Biochemist: The target is a GIY-YIG domain-containing protein from Gammaproteobacteria.

Target sequence: MRLYWDAVESLTCRTAMPLDDPAVKSDWYVYLVRCADGSLYAGVTTDPERRLRQHNGELVGGARYTRARRPVRLVYQERCADRSAACQREAEIKSLSRRQKQSLLKT

Starting minibinder: QTFYEAIEAAPNYADAAGDVMENFKELKGKFTRSSSAEEVYDEYLRVNGYPGSAEEKPEFLRIIRAFLAELQ

Computed backbone of the complex, before any changes:
């Protein structure tokens, strides 16, 4: 099964985000979606269900990778302490071997 | 407020800012600062393959107005 790890870095994680201000609170998640071709796409979001709708084209804002591979479904999510922690966790997940990723999805 | 900052200020799109900007690439050169935000919205949906949703439109139009304000 093909896994999409290295083609596109999440642009949310490439730029400094001003949203870690405590006055503007939201939970941050790292997540994985499984695409129609069996590949995985990883990202970070404040709302995995909204992000899934964006990836599937119900809402604007989806990634080009997932747009070409719809429908996608959410197969993993993990709450993180803040945006920085979510971005770090995404990088860790992207570095996992195929076997390690399969183990992650079972937990 | 820049176009990127307008996306970052939009609660439903801030976590997708890079992907939203990528999707605006198909609009380069098609509009001017005087263009209608509704016209841009319709073209954005068309070139990026979205059916559109009434629930997201008002917030996304604010992002579009910021896009237009940066055009010549």
């Amino acid at each position: 099964m093909r896994l999409y790890w290295d083609a596109v870095e999440s642009l949310t994680c490439r730029t400094a985000m001003p949203l870690d201000d405590p006055a503007v609170k939201s939970d941050w998640y790292v997540y994985l979606v499984r695409c129609a071709d069996g590949s995985l796409y990883a990202g970070v979001t404040t709302d995995p269900e909204r992000r899934l709708r964006q990836h599937n084209g119900e809402l604007v804002g989806g990634a080009r990778y997932t747009r070409a591979r719809r429908p996608v479904r959410l197969v993993y999510q993990e709450r993180c302490a803040d945006r920085s922690a979510a971005c770090q966790r995404e990088a860790e997940i992207k570095s996992l071997s195929r076997r390690q990723k399969q183990s992650l999805l079972k937990t | 407020q820049t176009f990127y900052e307008a996306i970052e200020a939009a609660p439903n799109y801030a976590d997708a800012a890079g992907d939203v900007m990528e999707n605006f690439k198909e609009l380069k050169g098609k509009f001017t600062r005087s263009s209608s935000a509704e016209e841009v919205y319709d073209e954005y949906l068309r070139v990026n393959g979205y059916p559109g949703s009434a629930e997201e439109k008002p917030e996304f139009l604010r992002i579009i107005r910021a896009f237009l304000a940066e055009l010549q």

Every structure and binding outcome we discuss is computed rather than measured.

The first trial makes the binder replacements A16N, G18P and S53A. Loop residue Ala16 grazes target Thr12, Arg51, Gln54 and Gly61, Gly18 in helix 2 grazes target Leu11, and loop residue Ser53 has no stable contact. Are these likely to hurt the interaction?

Structural biologist: No, it is predicted to stay about the same, so the start remains the current lead. Asn16 rests against target Arg51, while Pro18 and Ala53 only brush the target. Two hydrogen bonds, from binder Asn12 to target Arg50 and from the binder's Asp15 backbone to target Thr12, are lost, perhaps offsetting any gain.

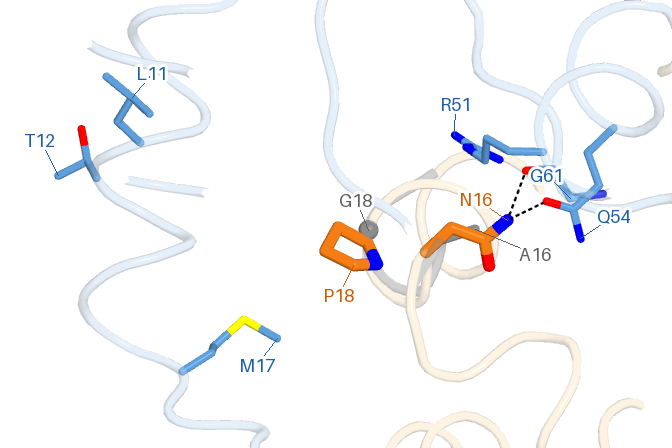
A16N and G18P near target Leu11, Met17 and Arg51, with old side chains gray, new ones orange and target residues blue. Here and below, any dashes link polar atoms that lie close in one sampled model; the description keeps to bonds found in a majority of the models.

Biochemist: Next come D15W, N23E and N48E. Loop residue Asp15 hydrogen-bonds to target Thr45 and Thr46 and forms a salt bridge with Arg50. Asn23 in helix 2 and Asn48 in helix 3 both hydrogen-bond to target Arg67. Is binding tightened or loosened?

Structural biologist: Greatly loosened in the prediction, with no reliable bound arrangement. Tryptophan cannot reproduce the aspartate's polar network, a plausible cause, though any of the three could contribute.

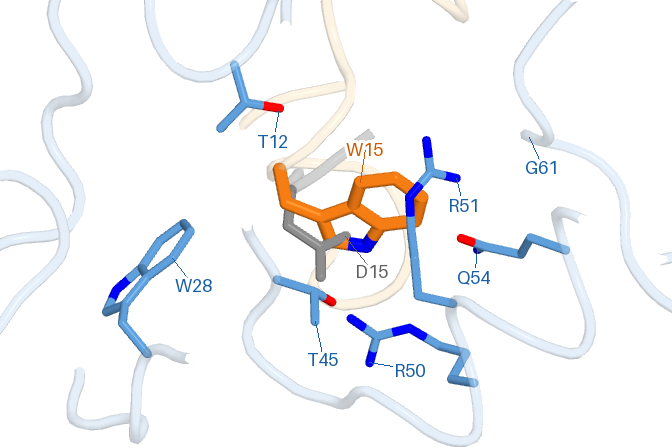
D15W overlaid on the earlier pose, near target Trp28, Thr45 and Arg50.

Biochemist: Binder Glu8, in helix 1, only brushes target Met17. Would the E8M variant bind less well than the current lead?

Structural biologist: No, it is predicted to bind better, and E8M is carried forward. Met8 lies against target Leu19. A flexible nonpolar side chain probably suits this hydrophobic patch better than a carboxylate.

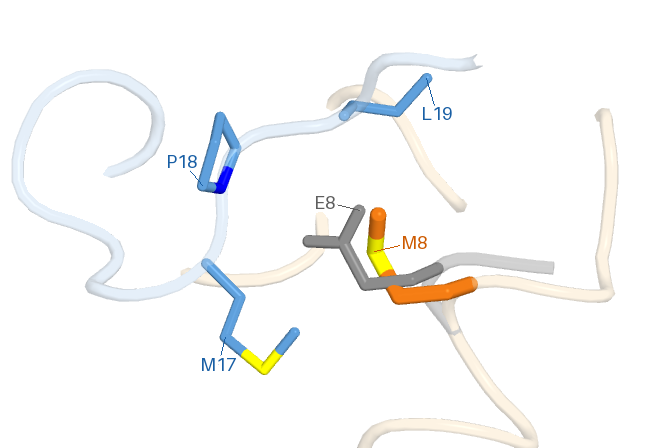
E8M beside target Met17, Pro18 and Leu19.

Biochemist: Consider D19L, N48T and F60E. Asp19 in helix 2 bonds to target Tyr41 and Arg51, Asn48 to target Arg67 and Arg70, and Phe60 in helix 4 touches target Val60. Should this combination be avoided?

Structural biologist: Yes, predicted binding drops sharply, and the binder's placement becomes uncertain. Removing a salt bridge and putting a charge beside a valine could both be costly, but the trial cannot separate the replacements.

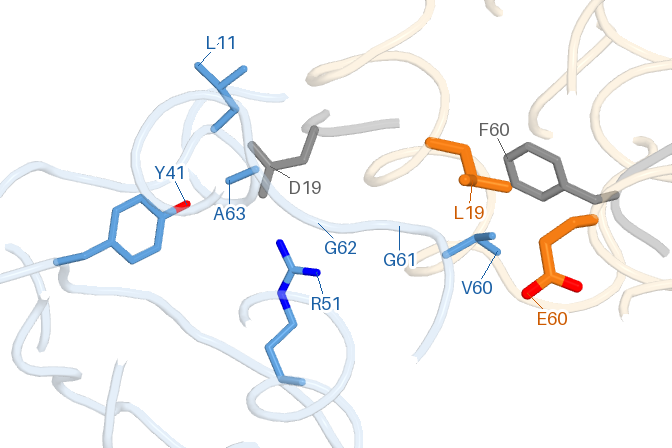
D19L and F60E overlaid on the earlier pose, near target Tyr41, Arg51 and Val60.

Biochemist: What happens to affinity with A16N, G18P and E39D? Ala16 and Gly18 make only glancing contacts, and Glu39 in helix 3 has no lasting partner on the target.

Structural biologist: Predicted affinity falls. Asn16 hydrogen-bonds to target Arg51 and Pro18 meets target Leu11, but binder Asp15 again loses its bond to target Thr12. The contacts don't explain why this fares worse than the similar first trial.

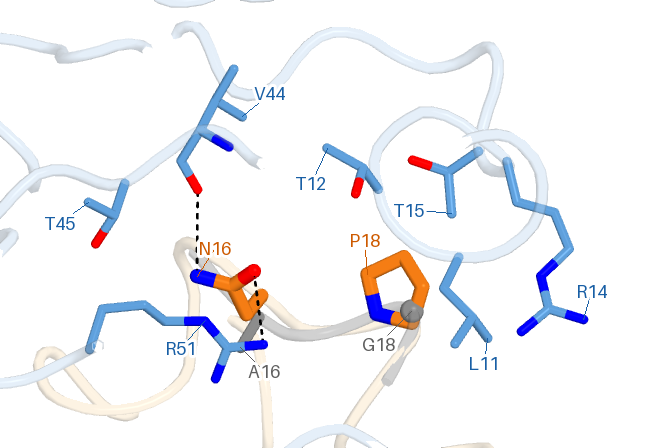
A16N and G18P with target Leu11, Thr12 and Arg51.

Biochemist: Binder Glu56, in helix 4, touches target Leu59 and hydrogen-bonds to the backbone of Val60. Describe the predicted consequence of E56W.

Structural biologist: Decline. It is a large one, leaving no convincing complex. Tryptophan is bulky and cannot accept a hydrogen bond as a carboxylate does, which may undo the hold on this target loop.

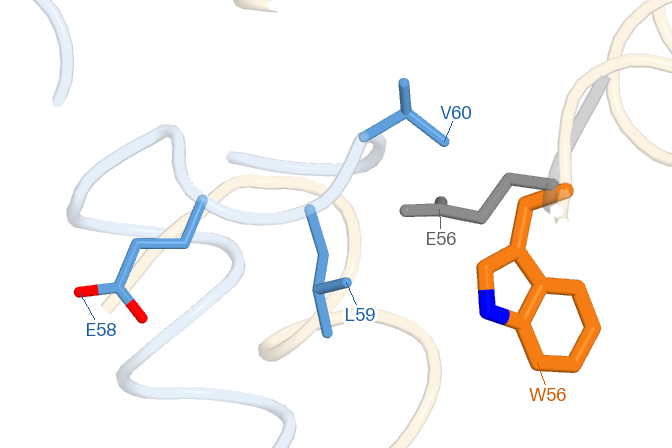
E56W overlaid on the earlier pose, beside target Glu58, Leu59 and Val60.

Biochemist: Now D15E, E26R and N48H. Asp15 holds its polar network, Glu26 in helix 2 forms salt bridges with target Arg64 and Arg67, and Asn48 also bonds to that Arg67. Is this likely to hurt?

Structural biologist: Yes, it is expected to hurt badly, and no dependable pose emerges. Arg26 would face two target arginines, so repulsion is plausible, although the other replacements may share the blame.

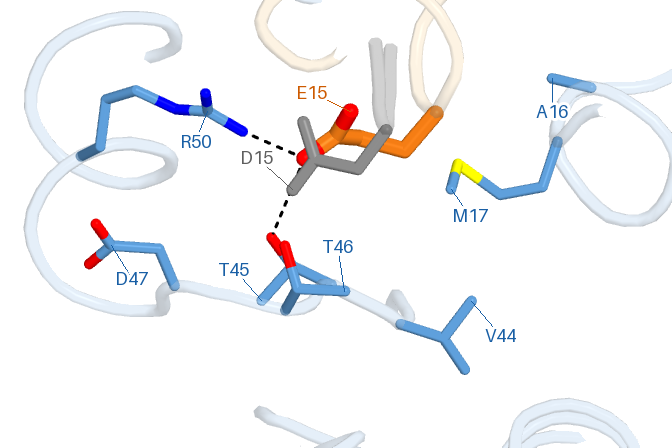
D15E with target Thr45, Thr46 and Arg50.

Biochemist: Binder Ala14, in a loop, lightly touches target Leu19. With A14V, is binding tightened or loosened?

Structural biologist: Seemingly neither, by the prediction, so alanine stays. Val14 finds no stable contact, so its extra bulk probably adds little. Binder Asp19 and Tyr44 each lose a hydrogen bond without evident cost.

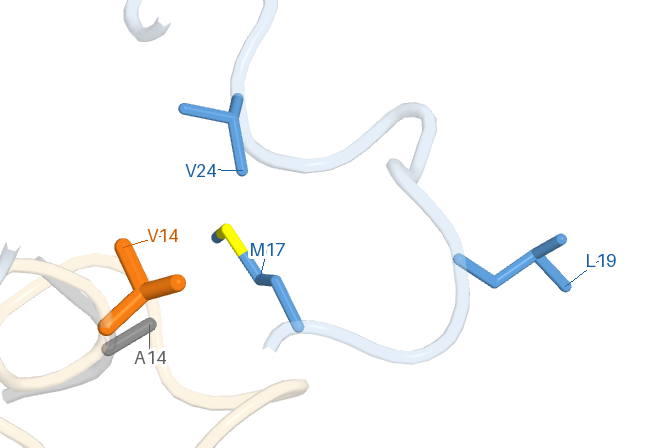
A14V near target Met17, Leu19 and Val24.

Biochemist: Binder Ala16 grazes target Thr12, Arg51 and Gly61. Would A16F bind less well than the current lead?

Structural biologist: Yes, far less well as modelled, with no trustworthy placement. The space accommodates alanine or asparagine but may be too tight for an aromatic ring.

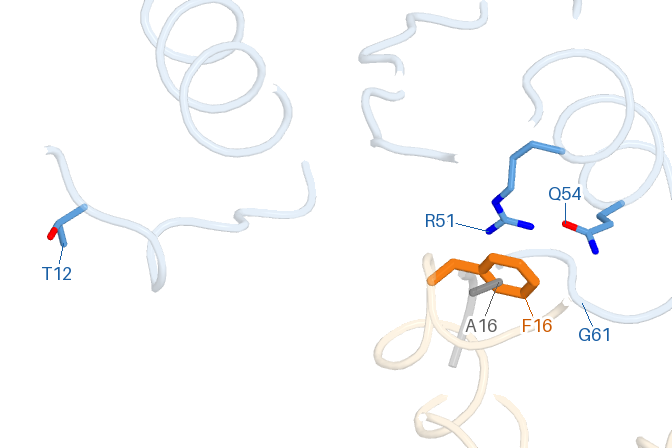
A16F among target Thr12, Arg51, Gln54 and Gly61.

Biochemist: Binder Glu26 pairs with target Arg64 and Arg67. Should E26Q be avoided?

Structural biologist: Yes, computed binding drops steeply, and the complex is no longer well defined. Glutamine keeps roughly the shape but removes the charge, which suggests that these arginines need a negative partner.

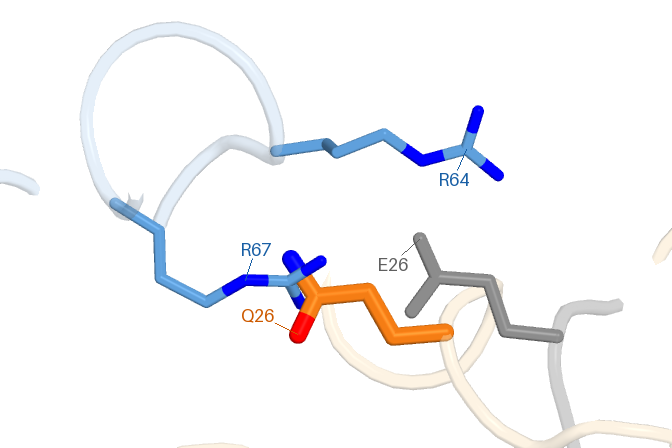
E26Q overlaid on the earlier pose, with target Arg64 and Arg67.

Biochemist: Binder Pro51, in a loop, just reaches target Gly57. What happens to affinity with P51K?

Structural biologist: Predicted affinity rises, and P51K joins the current lead. Lys51 makes a backbone-to-backbone hydrogen bond with target Gly57. Proline lacks an amide hydrogen and restricts the chain, so the benefit may come from the backbone more than the charge. Binder Asp19 and Tyr50 also gain packing against target Gly62, though some hydrogen bonds elsewhere disappear.

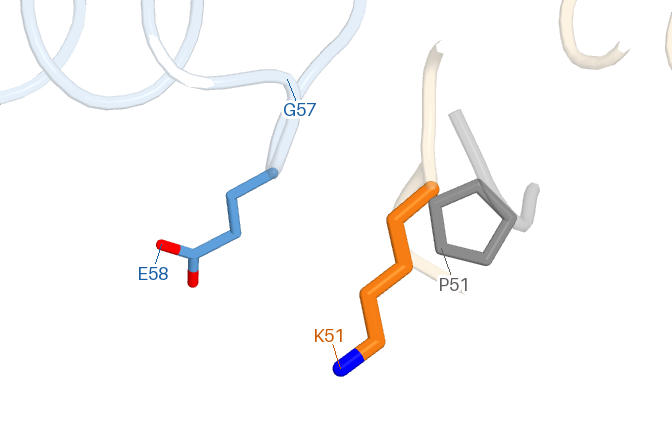
P51K beside target Gly57 and Glu58.

Biochemist: Binder Tyr4, in helix 1, skims target Met17 and Pro18. What is the predicted effect of Y4V?

Structural biologist: None. Tyrosine stays. Val4 meets target Leu11, and binder Met21 and Phe67 reach target Val8 and Trp5, respectively. Losing the backbone bond from binder Asp15 to target Thr12 may offset those gains.

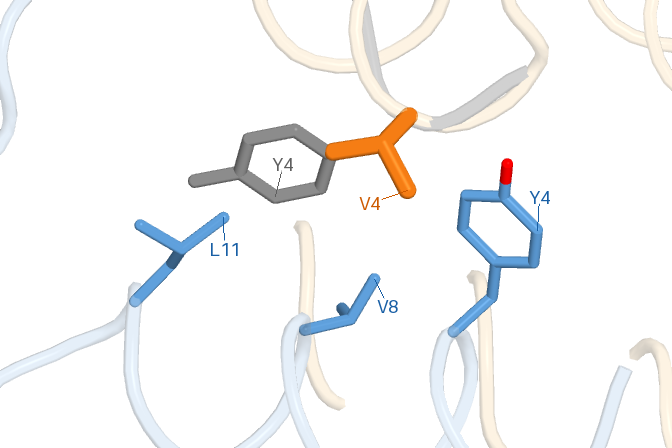
Y4V near target Tyr4, Val8 and Leu11, with the old binder overlaid on the new pose.

Biochemist: Binder Pro11, in a loop, brushes target Arg50. Is P11I likely to hurt the interaction?

Structural biologist: Yes, the prediction says it does. Ile11 makes the same faint contact, so the interface offers no explanation. Proline may help shape the loop carrying binder Asn12 and Asp15.

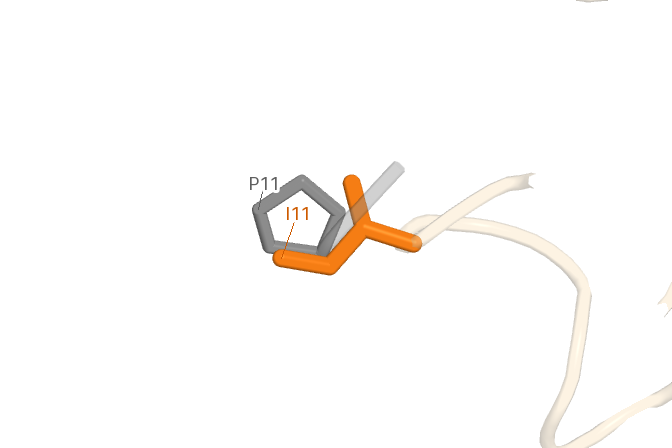
P11I, with no target residue close enough to be drawn.

Biochemist: Take M21W, Y44L and Y50F. Met21 in helix 2 has no steady partner. Tyr44 in helix 3 and loop residue Tyr50 touch target Val60, and Tyr50 also hydrogen-bonds to the backbone of target Gly62. Tightened or loosened?

Structural biologist: Tightened, by the look of the prediction, and all three are carried forward. Trp21 lies against target Val8, while Leu44 and Phe50 still cover target Val60, although the tyrosine's hydrogen bond is gone. Binder Lys25 gains contacts with target Trp5 and Glu9, and binder Asn23 bonds to target Gly61. Broader packing may explain the gain, but no single replacement can take the credit.

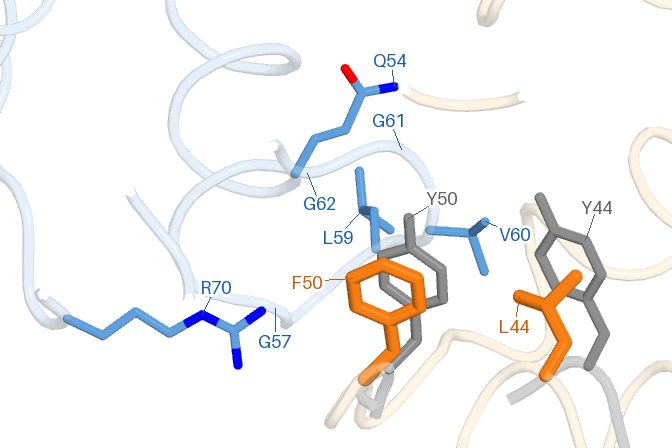
Y50F and Y44L around target Val60, Gly61 and Gly62.

Biochemist: Then W21K, L44F and E70R. Trp21 touches target Val8, Leu44 touches target Val60, and Glu70 in helix 4 has no stable contact. Would this bind less well than the current lead?

Structural biologist: Yes, it is predicted to bind far less well, and the pose shifts. Phe44 still meets target Val60 and Arg70 bonds to target Thr12, but Lys21 has no steady contact, and binder Lys25 loses target Trp5 and Glu9. Releasing that target helix may be the cost, though the replacements are not separated.

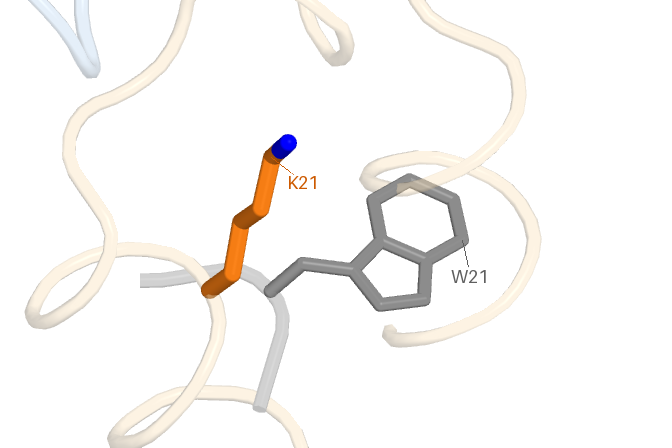
W21K with the old binder overlaid on the new pose and no target residue close enough to be drawn.

Biochemist: What about D15E, N23K and E26D? Asp15 bonds to target Thr45, Thr46 and Arg50, Asn23 to the backbone of target Gly61 and Gly62, and Glu26 to target Arg64 and Arg67. Should these be avoided?

Structural biologist: As a set, yes. Predicted binding falls heavily, without a credible pose. Both acidic positions keep their charge, so side-chain length may matter, or Lys23 may be unwelcome near the target's arginines.

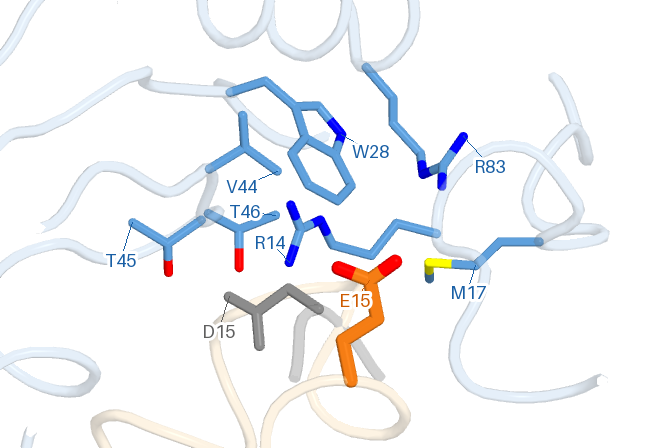
D15E overlaid on the earlier pose, near target Trp28, Thr45 and Thr46.

Biochemist: Binder Tyr13, in a loop, rests on target Val60. What happens to affinity with Y13F?

Structural biologist: Predicted affinity holds steady, so tyrosine stays. Phe13 keeps that contact, suggesting the hydroxyl is dispensable. Elsewhere contacts are traded: binder Glu22 gains target Leu11, for instance, while binder Trp21 and Lys25 lose their partners.

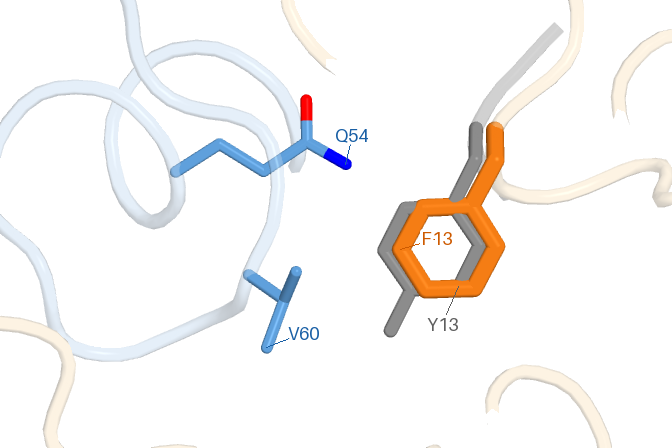
Y13F beside target Gln54 and Val60.

Biochemist: Binder Met8 lies against target Leu19. What is the predicted consequence of M8L?

Structural biologist: None. Methionine stays. Leu8 covers the same target residue, so either nonpolar side chain seems to serve. Binder Lys25 loses its salt bridge to target Glu9 with no apparent penalty.

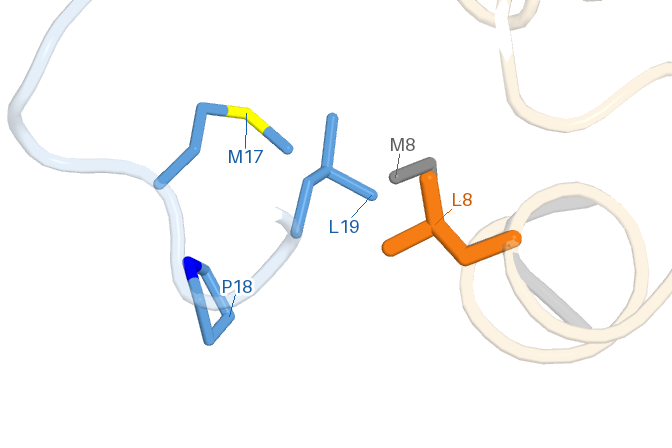
M8L beside target Met17, Pro18 and Leu19.

Biochemist: Which design ranks best overall?

Structural biologist: The one carrying E8M, M21W, Y44L, Y50F and P51K. It is predicted to bind far better than the start, with a confidently modelled interface.

Its sequence: QTFYEAIMAAPNYADAAGDVWENFKELKGKFTRSSSAEEVYDELLRVNGFKGSAEEKPEFLRIIRAFLAELQ

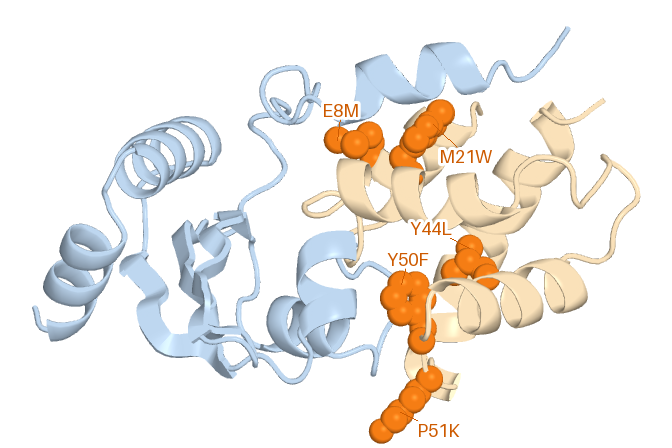
The whole final complex, with the target pale blue, the binder pale orange and side chains that differ from the start as orange spheres.

Biochemist: What does this target want from a binder?

Structural biologist: The predictions favor acidic side chains facing its arginines: binder Asp15 at target Arg50, Thr45 and Thr46, binder Asp19 at target Arg51, and binder Glu26 at target Arg64 and Arg67. The evidence is clearest for Glu26, since the other two change only in combinations.

They also favor surrounding target Val60 with aromatic or nonpolar side chains at binder positions 13, 44, 50 and 60. That target loop's backbone takes hydrogen bonds from binder Asn23, Glu56 and the backbone of Lys51, while binder Asn48 bonds to target Arg67. Further packing comes from methionine or leucine at binder position 8 against target Leu19 and, less certainly, tryptophan at 21 against target Val8.

In the binder, the predictions argue against neutralizing Glu26, putting a bulky ring at 16 or 56, or exchanging Pro11 for isoleucine. Changing several of the polar anchors at once fares poorly in every combination tried, even when the acidic residues keep their charge.